Student: The target is the NADPH-dependent FMN reductase from Amniculibacterium: MKILAFAATNSKKSINAQLVQHVSSRFNNADIDFVDLNHFEMPIYSMDREIENGVPDLAVDFAKKIDASDLIIISFAEHNGTYTTAFKNIFDWISRIPGRKAFGDKNIFALATSNGPRGAQGVLDVATTRFPYNGGYIVDQFSLPHFSENFNPEKGITHLELEEILSNKIDQVKLHLQKVKQESCS

The starting minibinder is: DDDDDDDDDDDDMLADIDAFKDKMSNGPRTLESVEEFRRLLRELLRKYLANKSNMSEKSQSFFESELDFFRRFLAEAFDRALEEEEERRRR

Co-folded model of the target and the binder:
């Protein structure tokens, strides 16, 4: 099983990078491709740039990583109530690749966290509403509020109820992936 | 002043933990049995949280450590049960 995993931000030492790394580690026997969005810098999307130069090679490379995966795990950082510019730009460019949907009809486990009480729920809501129209099947989602209080790099999530919620969601994602594997083998 | 009321809540919680451990000694082996144990753990957690304020910090630390152990044990049991279902299906 191949997992594509990234924080939807280009911030170094992102709390969303820590969350996505932790959640990904709970999938045993997975080949995890961790991506740093700093390696996918491309011009800010515009139609003029698309007409002049086509879709950037980096956007095509990112889409290939999507297509190679069985599961995508994304932890969203929230900037001004929505996506970071770094993620939105990649999303806009990959949505322009002909003959496919942006997320390739892939299974997605959508995460978000912040140091505030909402746990970046706003961007999580934006993403989980939008992604099905762009070929992203949201298997489940999880928001981690108060990251600095509820997360420890060595222990993971330290809040008992949030950890139980996450554990159940991870189990449901694993069960879903098994069902999808069965269907593709028949 | 320390209040000894938390001793009664401690005894109830200890008994519940011991009962849970006894049930786990037979080991959940199927997805269905692991899900039943997860339901039992959620009830145990709810009971703890409802009574937490009546307990000492020492008791809170002990019970939280035990509950976290049960959660991790069941996560591993789920993974084993899932792998066994997958192997059974391949035949």
């Amino acid at each position: 099983m191949k997992i594509l995993a990234f924080a939807a931000t280009n911030s170094k030492k992102s709390i969303n990078a820590q969350l996505v790394q932790h959640v990904s580690s709970r999938f045993n026997n997975a080949d995890i491709d961790f991506v740093d969005l700093n390696h996918f810098e491309m011009p800010i999307y515009s139609m003029d740039r698309e007409i002049e130069n086509g879709v950037p090679d980096l956007a095509v490379d990112f889409a290939k990583k999507i297509d190679a995966s069985d599961l995508i795990i994304i932890s969203f950082a929230e900037h001004n109530g929505t996506y970071t510019t770094a993620f939105k730009n990649i999303f806009d460019w990959i949505s322009r690749i002909p003959g496919r949907k942006a997320f390739g009809d892939k299974n997605i486990f959508a995460l978000a966290t912040s140091n505030g009480p909402r746990g970046a729920q706003g961007v999580l809501d934006v993403a989980t509403t939008r992604f099905p129209y762009n070929g992203g099947y949201i298997v489940d989602q999880f928001s981690l509020p108060h990251f600095s209080e509820n997360f420890n790099p060595e222990k993971g999530i330290t809040h008992l109820e949030l950890e139980e919620i996450l554990s159940n969601k991870i189990d449901q994602v694993k069960l879903h992936l098994q069902k999808v594997k069965q269907e593709s083998c028949s | 002043d320390d209040d000894d009321d938390d001793d009664d809540d401690d005894d109830d919680m200890l008994a519940d933990i011991d009962a849970f451990k006894d049930k786990m000694s037979n080991g959940p082996r199927t997805l269905e049995s692991v899900e039943e144990f997860r339901r039992l753990l959620r009830e145990l957690l709810r009971k703890y949280l409802a009574n937490k304020s009546n307990m000492s910090e020492k008791s809170q630390s002990f019970f939280e450590s035990e509950l976290d152990f049960f959660r991790r044990f069941l996560a591993e049991a789920f993974d084993r049960a899932l792998e066994e279902e997958e192997e059974r299906r391949r035949r």

All structures and binding effects here come from computation, not measurement.

What is the net effect of L45M on binding?

Tutor: A predicted loss. L45, in the binder's second helix, rests against target L160 and E161. With methionine, no reliable binding pose emerges, perhaps because a flexible, unbranched chain fits less snugly.

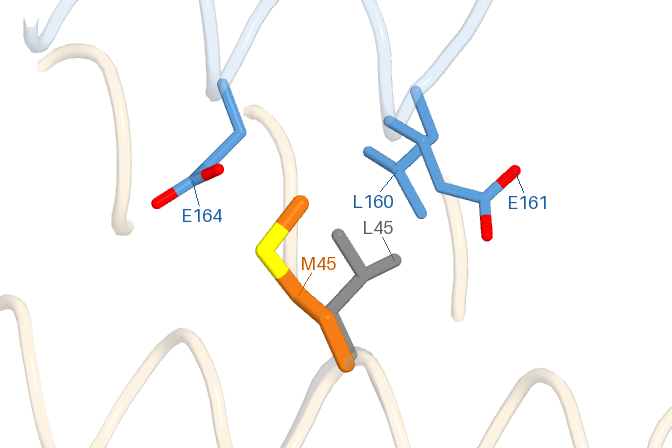
L45M near target L160, E161 and E164, with the old side chain gray, the new one orange and target residues blue. Throughout, dashed lines are the polar contacts of just the one model drawn; the discussion ignores those that don't recur across predictions.

Student: Does F78R with R89K weaken or strengthen the grip?

Tutor: It greatly weakens the predicted grip. In the parent sequence, these third-helix residues meet target D171 and Q182, respectively. The candidate has no dependable pose, and neither substitution can be blamed alone.

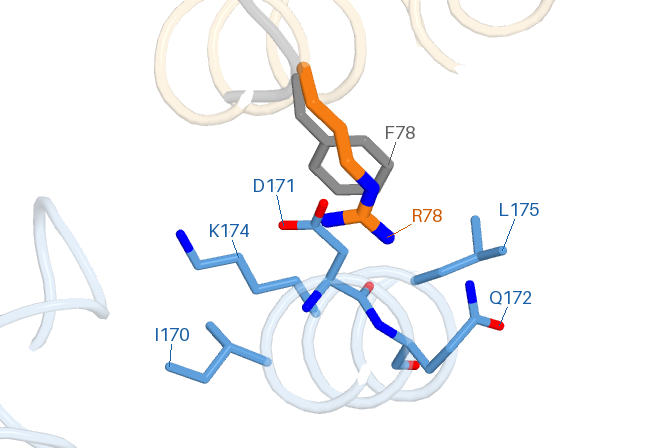
F78R, overlaid on the earlier pose, near target D171, K174 and L175.

Student: Does L45A with E86D weaken binding?

Tutor: Yes, in the prediction. Both shorten side chains that touch the target: L45 meets L160 and E161, while E86 forms a salt bridge with K181. The resulting pose is too uncertain to show what survives.

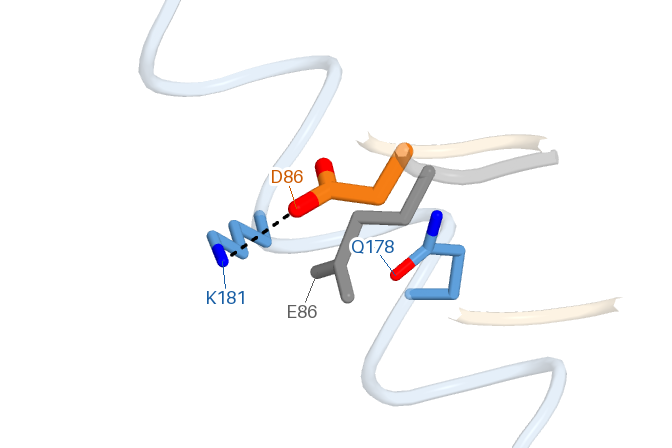
E86D near target Q178 and K181.

Student: Would dropping E86A mean missing a better binder?

Tutor: Yes, it is predicted to bind better and becomes the parent sequence. Third-helix alanine gives up the salt bridge to target K181 and only grazes Q178 and Q182. The bridge seems dispensable, and alanine's preference for helices may help.

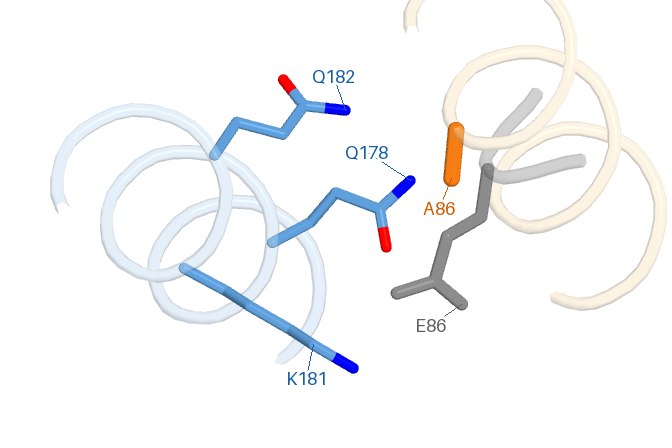
E86A near target Q178, K181 and Q182.

Student: What is the net effect of L31F?

Tutor: A computed loss. In the second helix, leucine just brushes target L175, while phenylalanine settles against it. However, binder R42 loses its hydrogen bond to target N168, so the ring may disturb the fit elsewhere.

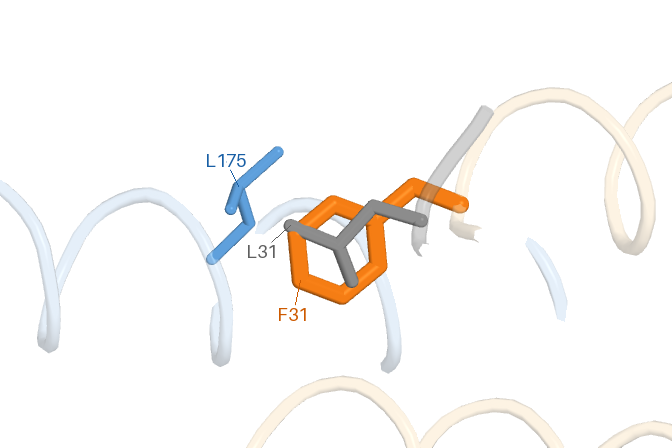
L31F near target L175.

Student: Does E64Y loosen or tighten the grip?

Tutor: It loosens the modelled grip. Third-helix tyrosine keeps glutamate's contact with target L160 and adds a hydrogen bond to the backbone of T158. Binder L67 also reaches L160. These added contacts leave the decline unexplained.

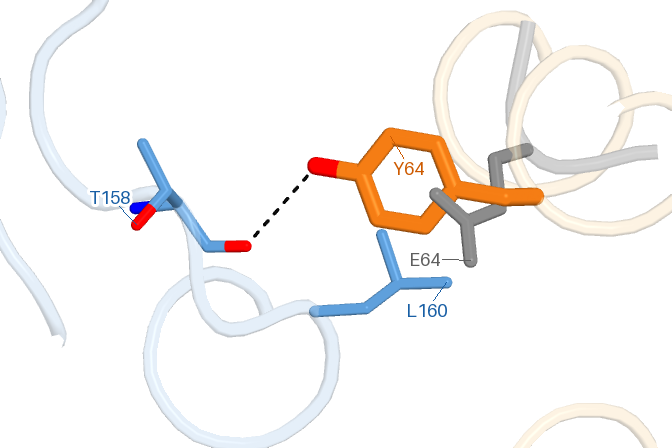
E64Y near target T158 and L160.

Student: Does E83K weaken binding?

Tutor: No, predicted binding looks unaffected, so the parent sequence stays. Neither side chain at this third-helix position holds a lasting target contact, which probably explains why reversing the charge is tolerated.

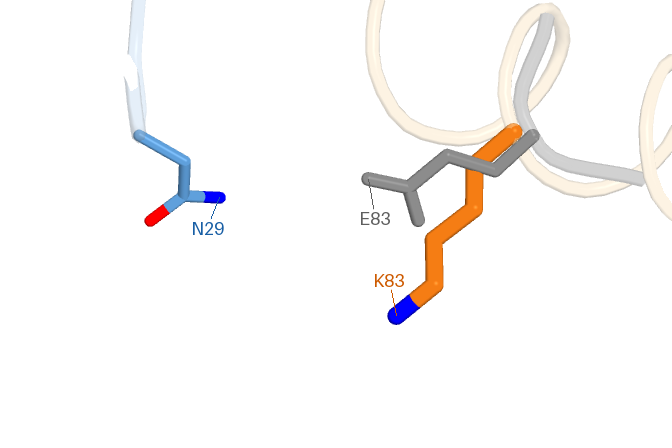
E83K near target N29.

Student: If I leave out A75D, do I miss a better binder?

Tutor: Yes, predicted binding improves, so it is carried forward. Alanine in the third helix makes no stable target contact, whereas aspartate forms a salt bridge with target R26. Binder F78 also gains contact with target K174. These gains apparently outweigh the nearby negative charge of target D171.

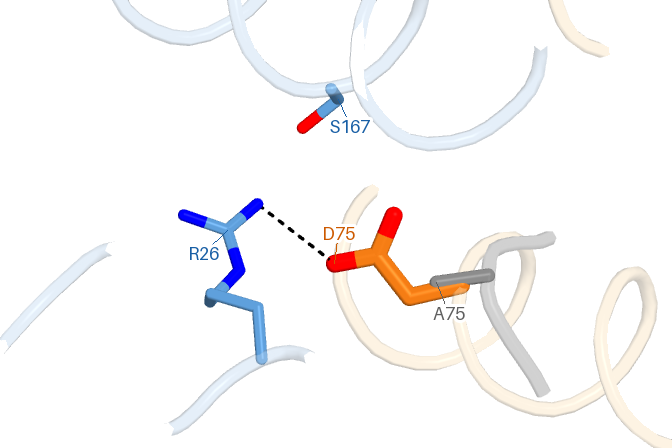
A75D near target R26 and S167.

Student: What is the net effect of R38V with L45A?

Tutor: A large predicted loss, with no trustworthy pose. Valine cannot reproduce second-helix R38's salt bridge to target D171, and alanine offers less surface to L160 and E161. Either could contribute.

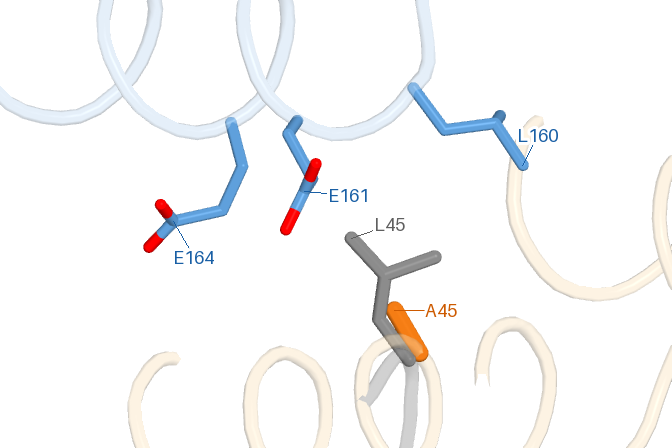
L45A, overlaid on the earlier pose, near target L160, E161 and E164.

Student: Does L82I weaken or strengthen the grip?

Tutor: It weakens the computed grip. Third-helix leucine lies against target K174, L175 and Q178, but isoleucine keeps only K174. Branching nearer the backbone may fit poorly here, even though binder L45 gains contact with target E164.

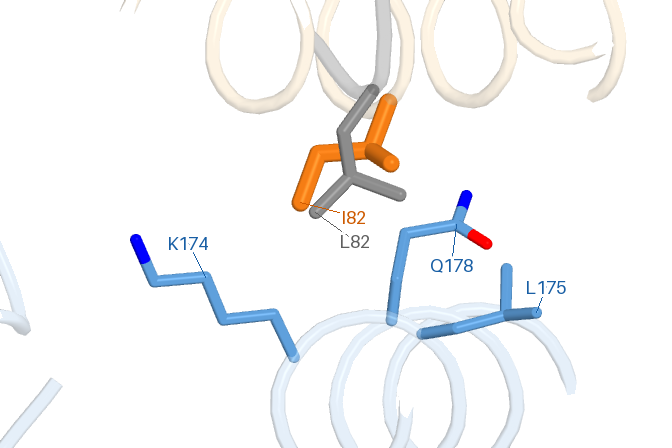
L82I near target K174, L175 and Q178.

Student: Does R71M with L82A weaken binding?

Tutor: No, predicted binding is about the same, and the parent sequence stays. Third-helix methionine loses arginine's salt bridge to target E163 but escapes R26's like charge and nestles against L160, E163 and E164. Alanine at 82 only skims target Q178. The effects may offset each other, though neither is isolated.

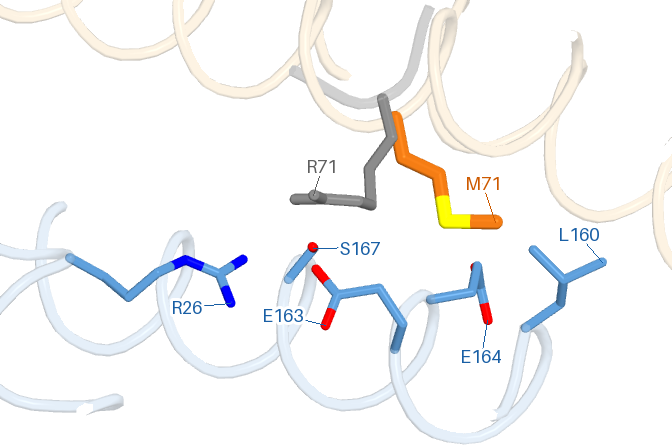
R71M near target R26, L160, E163, E164 and S167.

Student: Would skipping L31I cost me a better binder?

Tutor: No, it is expected to bind about the same. Isoleucine sits closer against target L175, while binder A86 loses contact with target Q178. As with phenylalanine, more contact here brings no benefit.

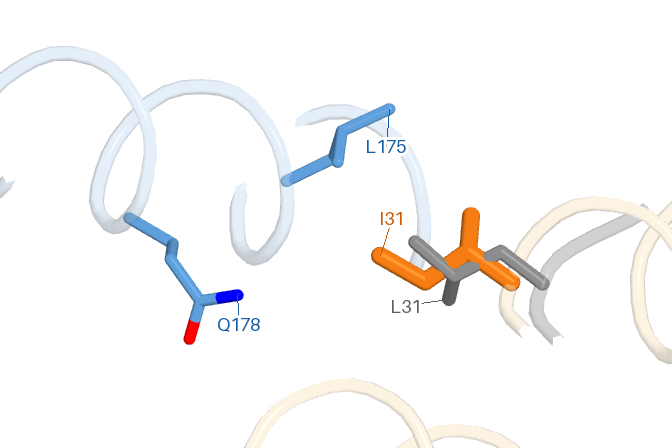
L31I near target L175 and Q178.

Student: What is the net effect of L45I with E85H?

Tutor: A predicted gain, and both enter the parent sequence. Isoleucine keeps target L160 and E161 and adds E164. Third-helix position 85 has no persistent target contact either way. Binder R38 gains a salt bridge to target E164 and contacts with S167 and N168, while binder R42 loses its E164 bridge and L49 leaves target E161. Repacking around isoleucine is plausible, but histidine may contribute.

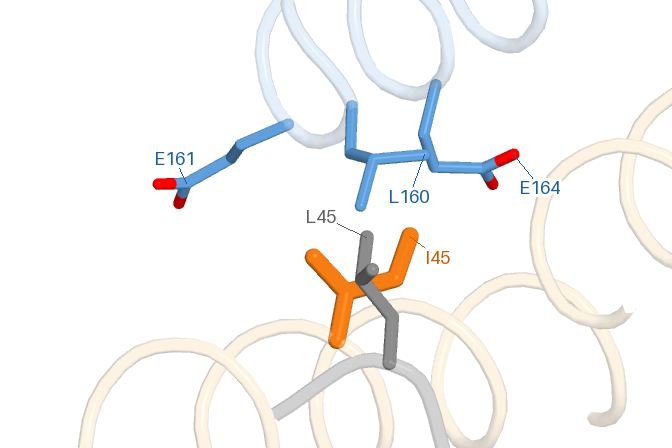
L45I near target L160, E161 and E164.

Student: Does R38K loosen or tighten the grip?

Tutor: It loosens the predicted grip sharply. Arginine bridges target E164 and D171 and leans on S167 and N168; lysine keeps only the D171 bridge. Binder L41, I45 and E64 also lose contacts. Arginine's broad, charged tip seems to span this patch as lysine cannot.

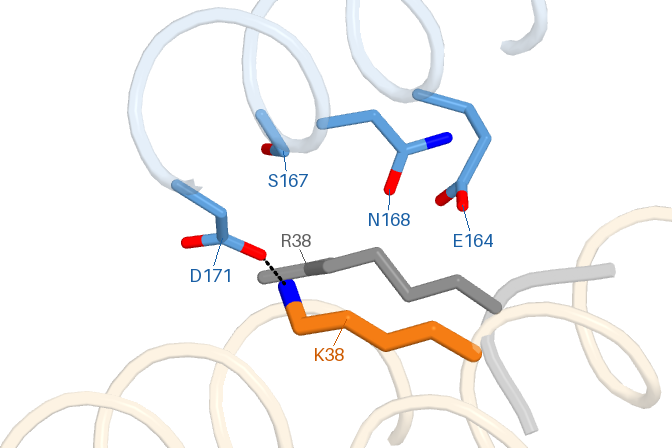
R38K near target E164, S167, N168 and D171.

Student: Does D75K weaken binding?

Tutor: Yes, greatly, by prediction. In the current parent sequence, aspartate hydrogen-bonds to target S167, which lysine hardly reaches. Despite new contacts elsewhere, binder Y48 and E64 both leave target L160. A positive charge probably sits poorly near target R26.

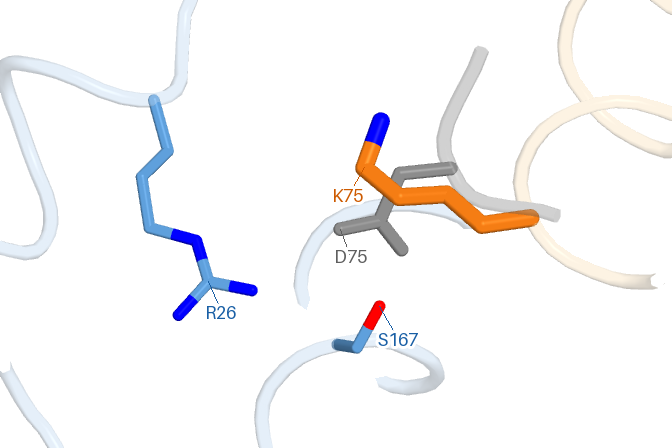
D75K near target R26 and S167.

Student: Would dropping F78L mean missing a better binder?

Tutor: No, predicted binding falls steeply. Leucine still meets target D171 and K174, and binder L49 and H85 gain contacts, but binder R38 loses its hold on target E164, S167 and N168. The aromatic ring may help seat the helices so that R38 can engage.

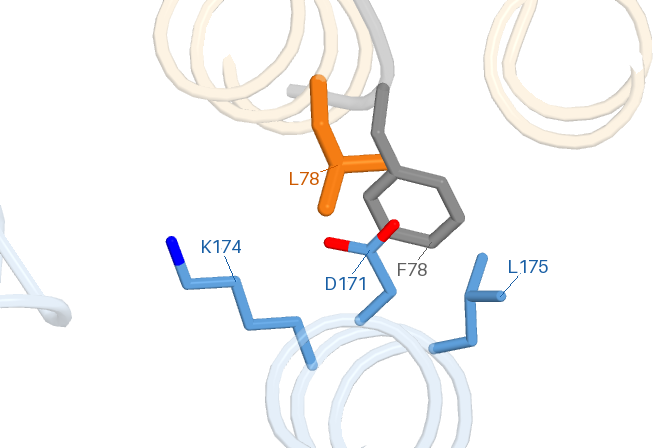
F78L near target D171, K174 and L175.

Student: What is the net effect of E35Q with R42L?

Tutor: A large predicted gain, so both second-helix substitutions are carried forward. Glutamine removes a negative charge and lightly touches target L175 as well as Q172. Leucine keeps arginine's contact with target E164 and adds hydrophobic I165. Binder R46 gains contact with target E161, while R71 loses a hydrogen bond to target S167. Better nonpolar packing and less repulsion from this acidic helix could both help, and their shares are unknown.

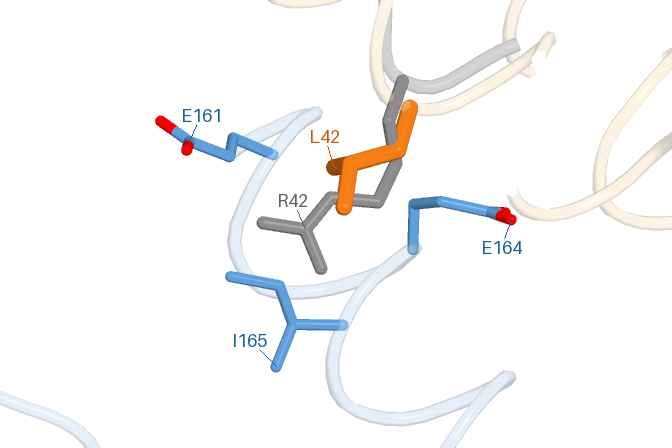
R42L near target E161, E164 and I165.

Student: Does L31I with R39Q weaken or strengthen the grip?

Tutor: Neither, the modelled grip is essentially unchanged, and the parent sequence stays. Isoleucine again presses closer to target L175, while second-helix position 39 has no regular target contact before or after. Binder R38 gains packing against target D171, but L42 and A86 lose target I165 and Q178, respectively.

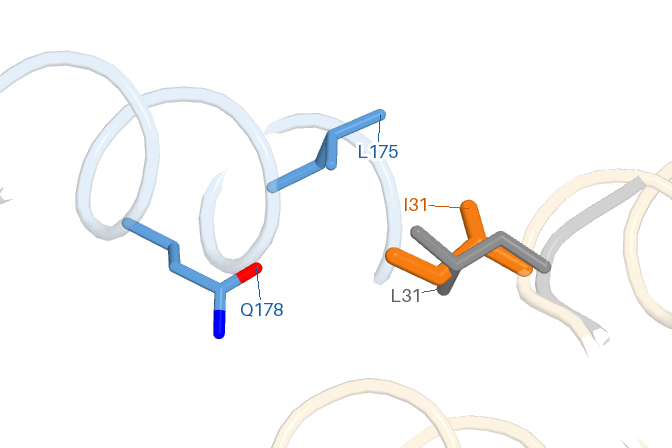
L31I near target L175 and Q178.

Student: Which design comes out best?

Tutor: The one carrying E35Q, R42L, L45I, A75D, E85H and E86A. It has a confidently modelled interface and is predicted to bind far better than the start: DDDDDDDDDDDDMLADIDAFKDKMSNGPRTLESVQEFRRLLLELIRKYLANKSNMSEKSQSFFESELDFFRRFLDEAFDRALEEHAERRRR

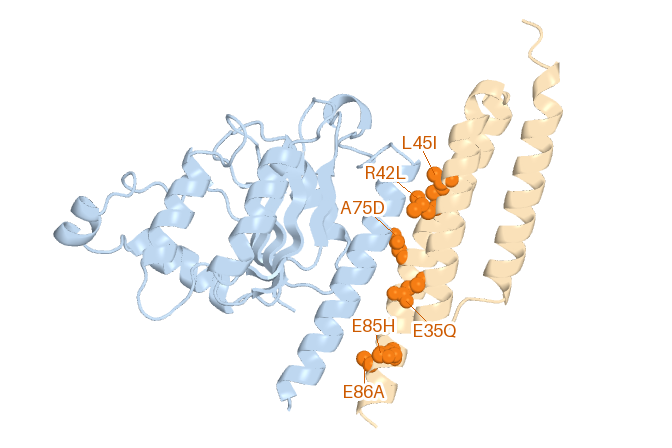
The final complex, with the target pale blue, the binder pale orange and side chains that differ from the start as orange spheres.

Student: What does this target want from a binder?

Tutor: The predictions favor two helices lying along the target helix that includes L160 through Q182. On the binder's second helix, they favor arginine at 38 to bridge target E164 and D171, and branched hydrophobic side chains at 42 and 45 to cover target L160, E161, E164 and I165. L42 and I45 each arrive with a partner substitution, so their individual value is less certain.

On the third helix, they favor aspartate at 75 facing target R26 and S167, phenylalanine at 78 against target D171, and a small alanine at 86. Leucine at 82 covers target K174, L175 and Q178, although alanine is tolerated alongside R71M. Binder D79 retains its polar links to target N28 and K174, but is never varied.

The predictions disfavor lysine at 38 or 75, methionine at 45, leucine at 78, isoleucine at 82 and aromatic rings at 31 or 64. Extra contacts alone are not enough, and substitutions tend to fare poorly when they cost R38 its reach across the acidic patch.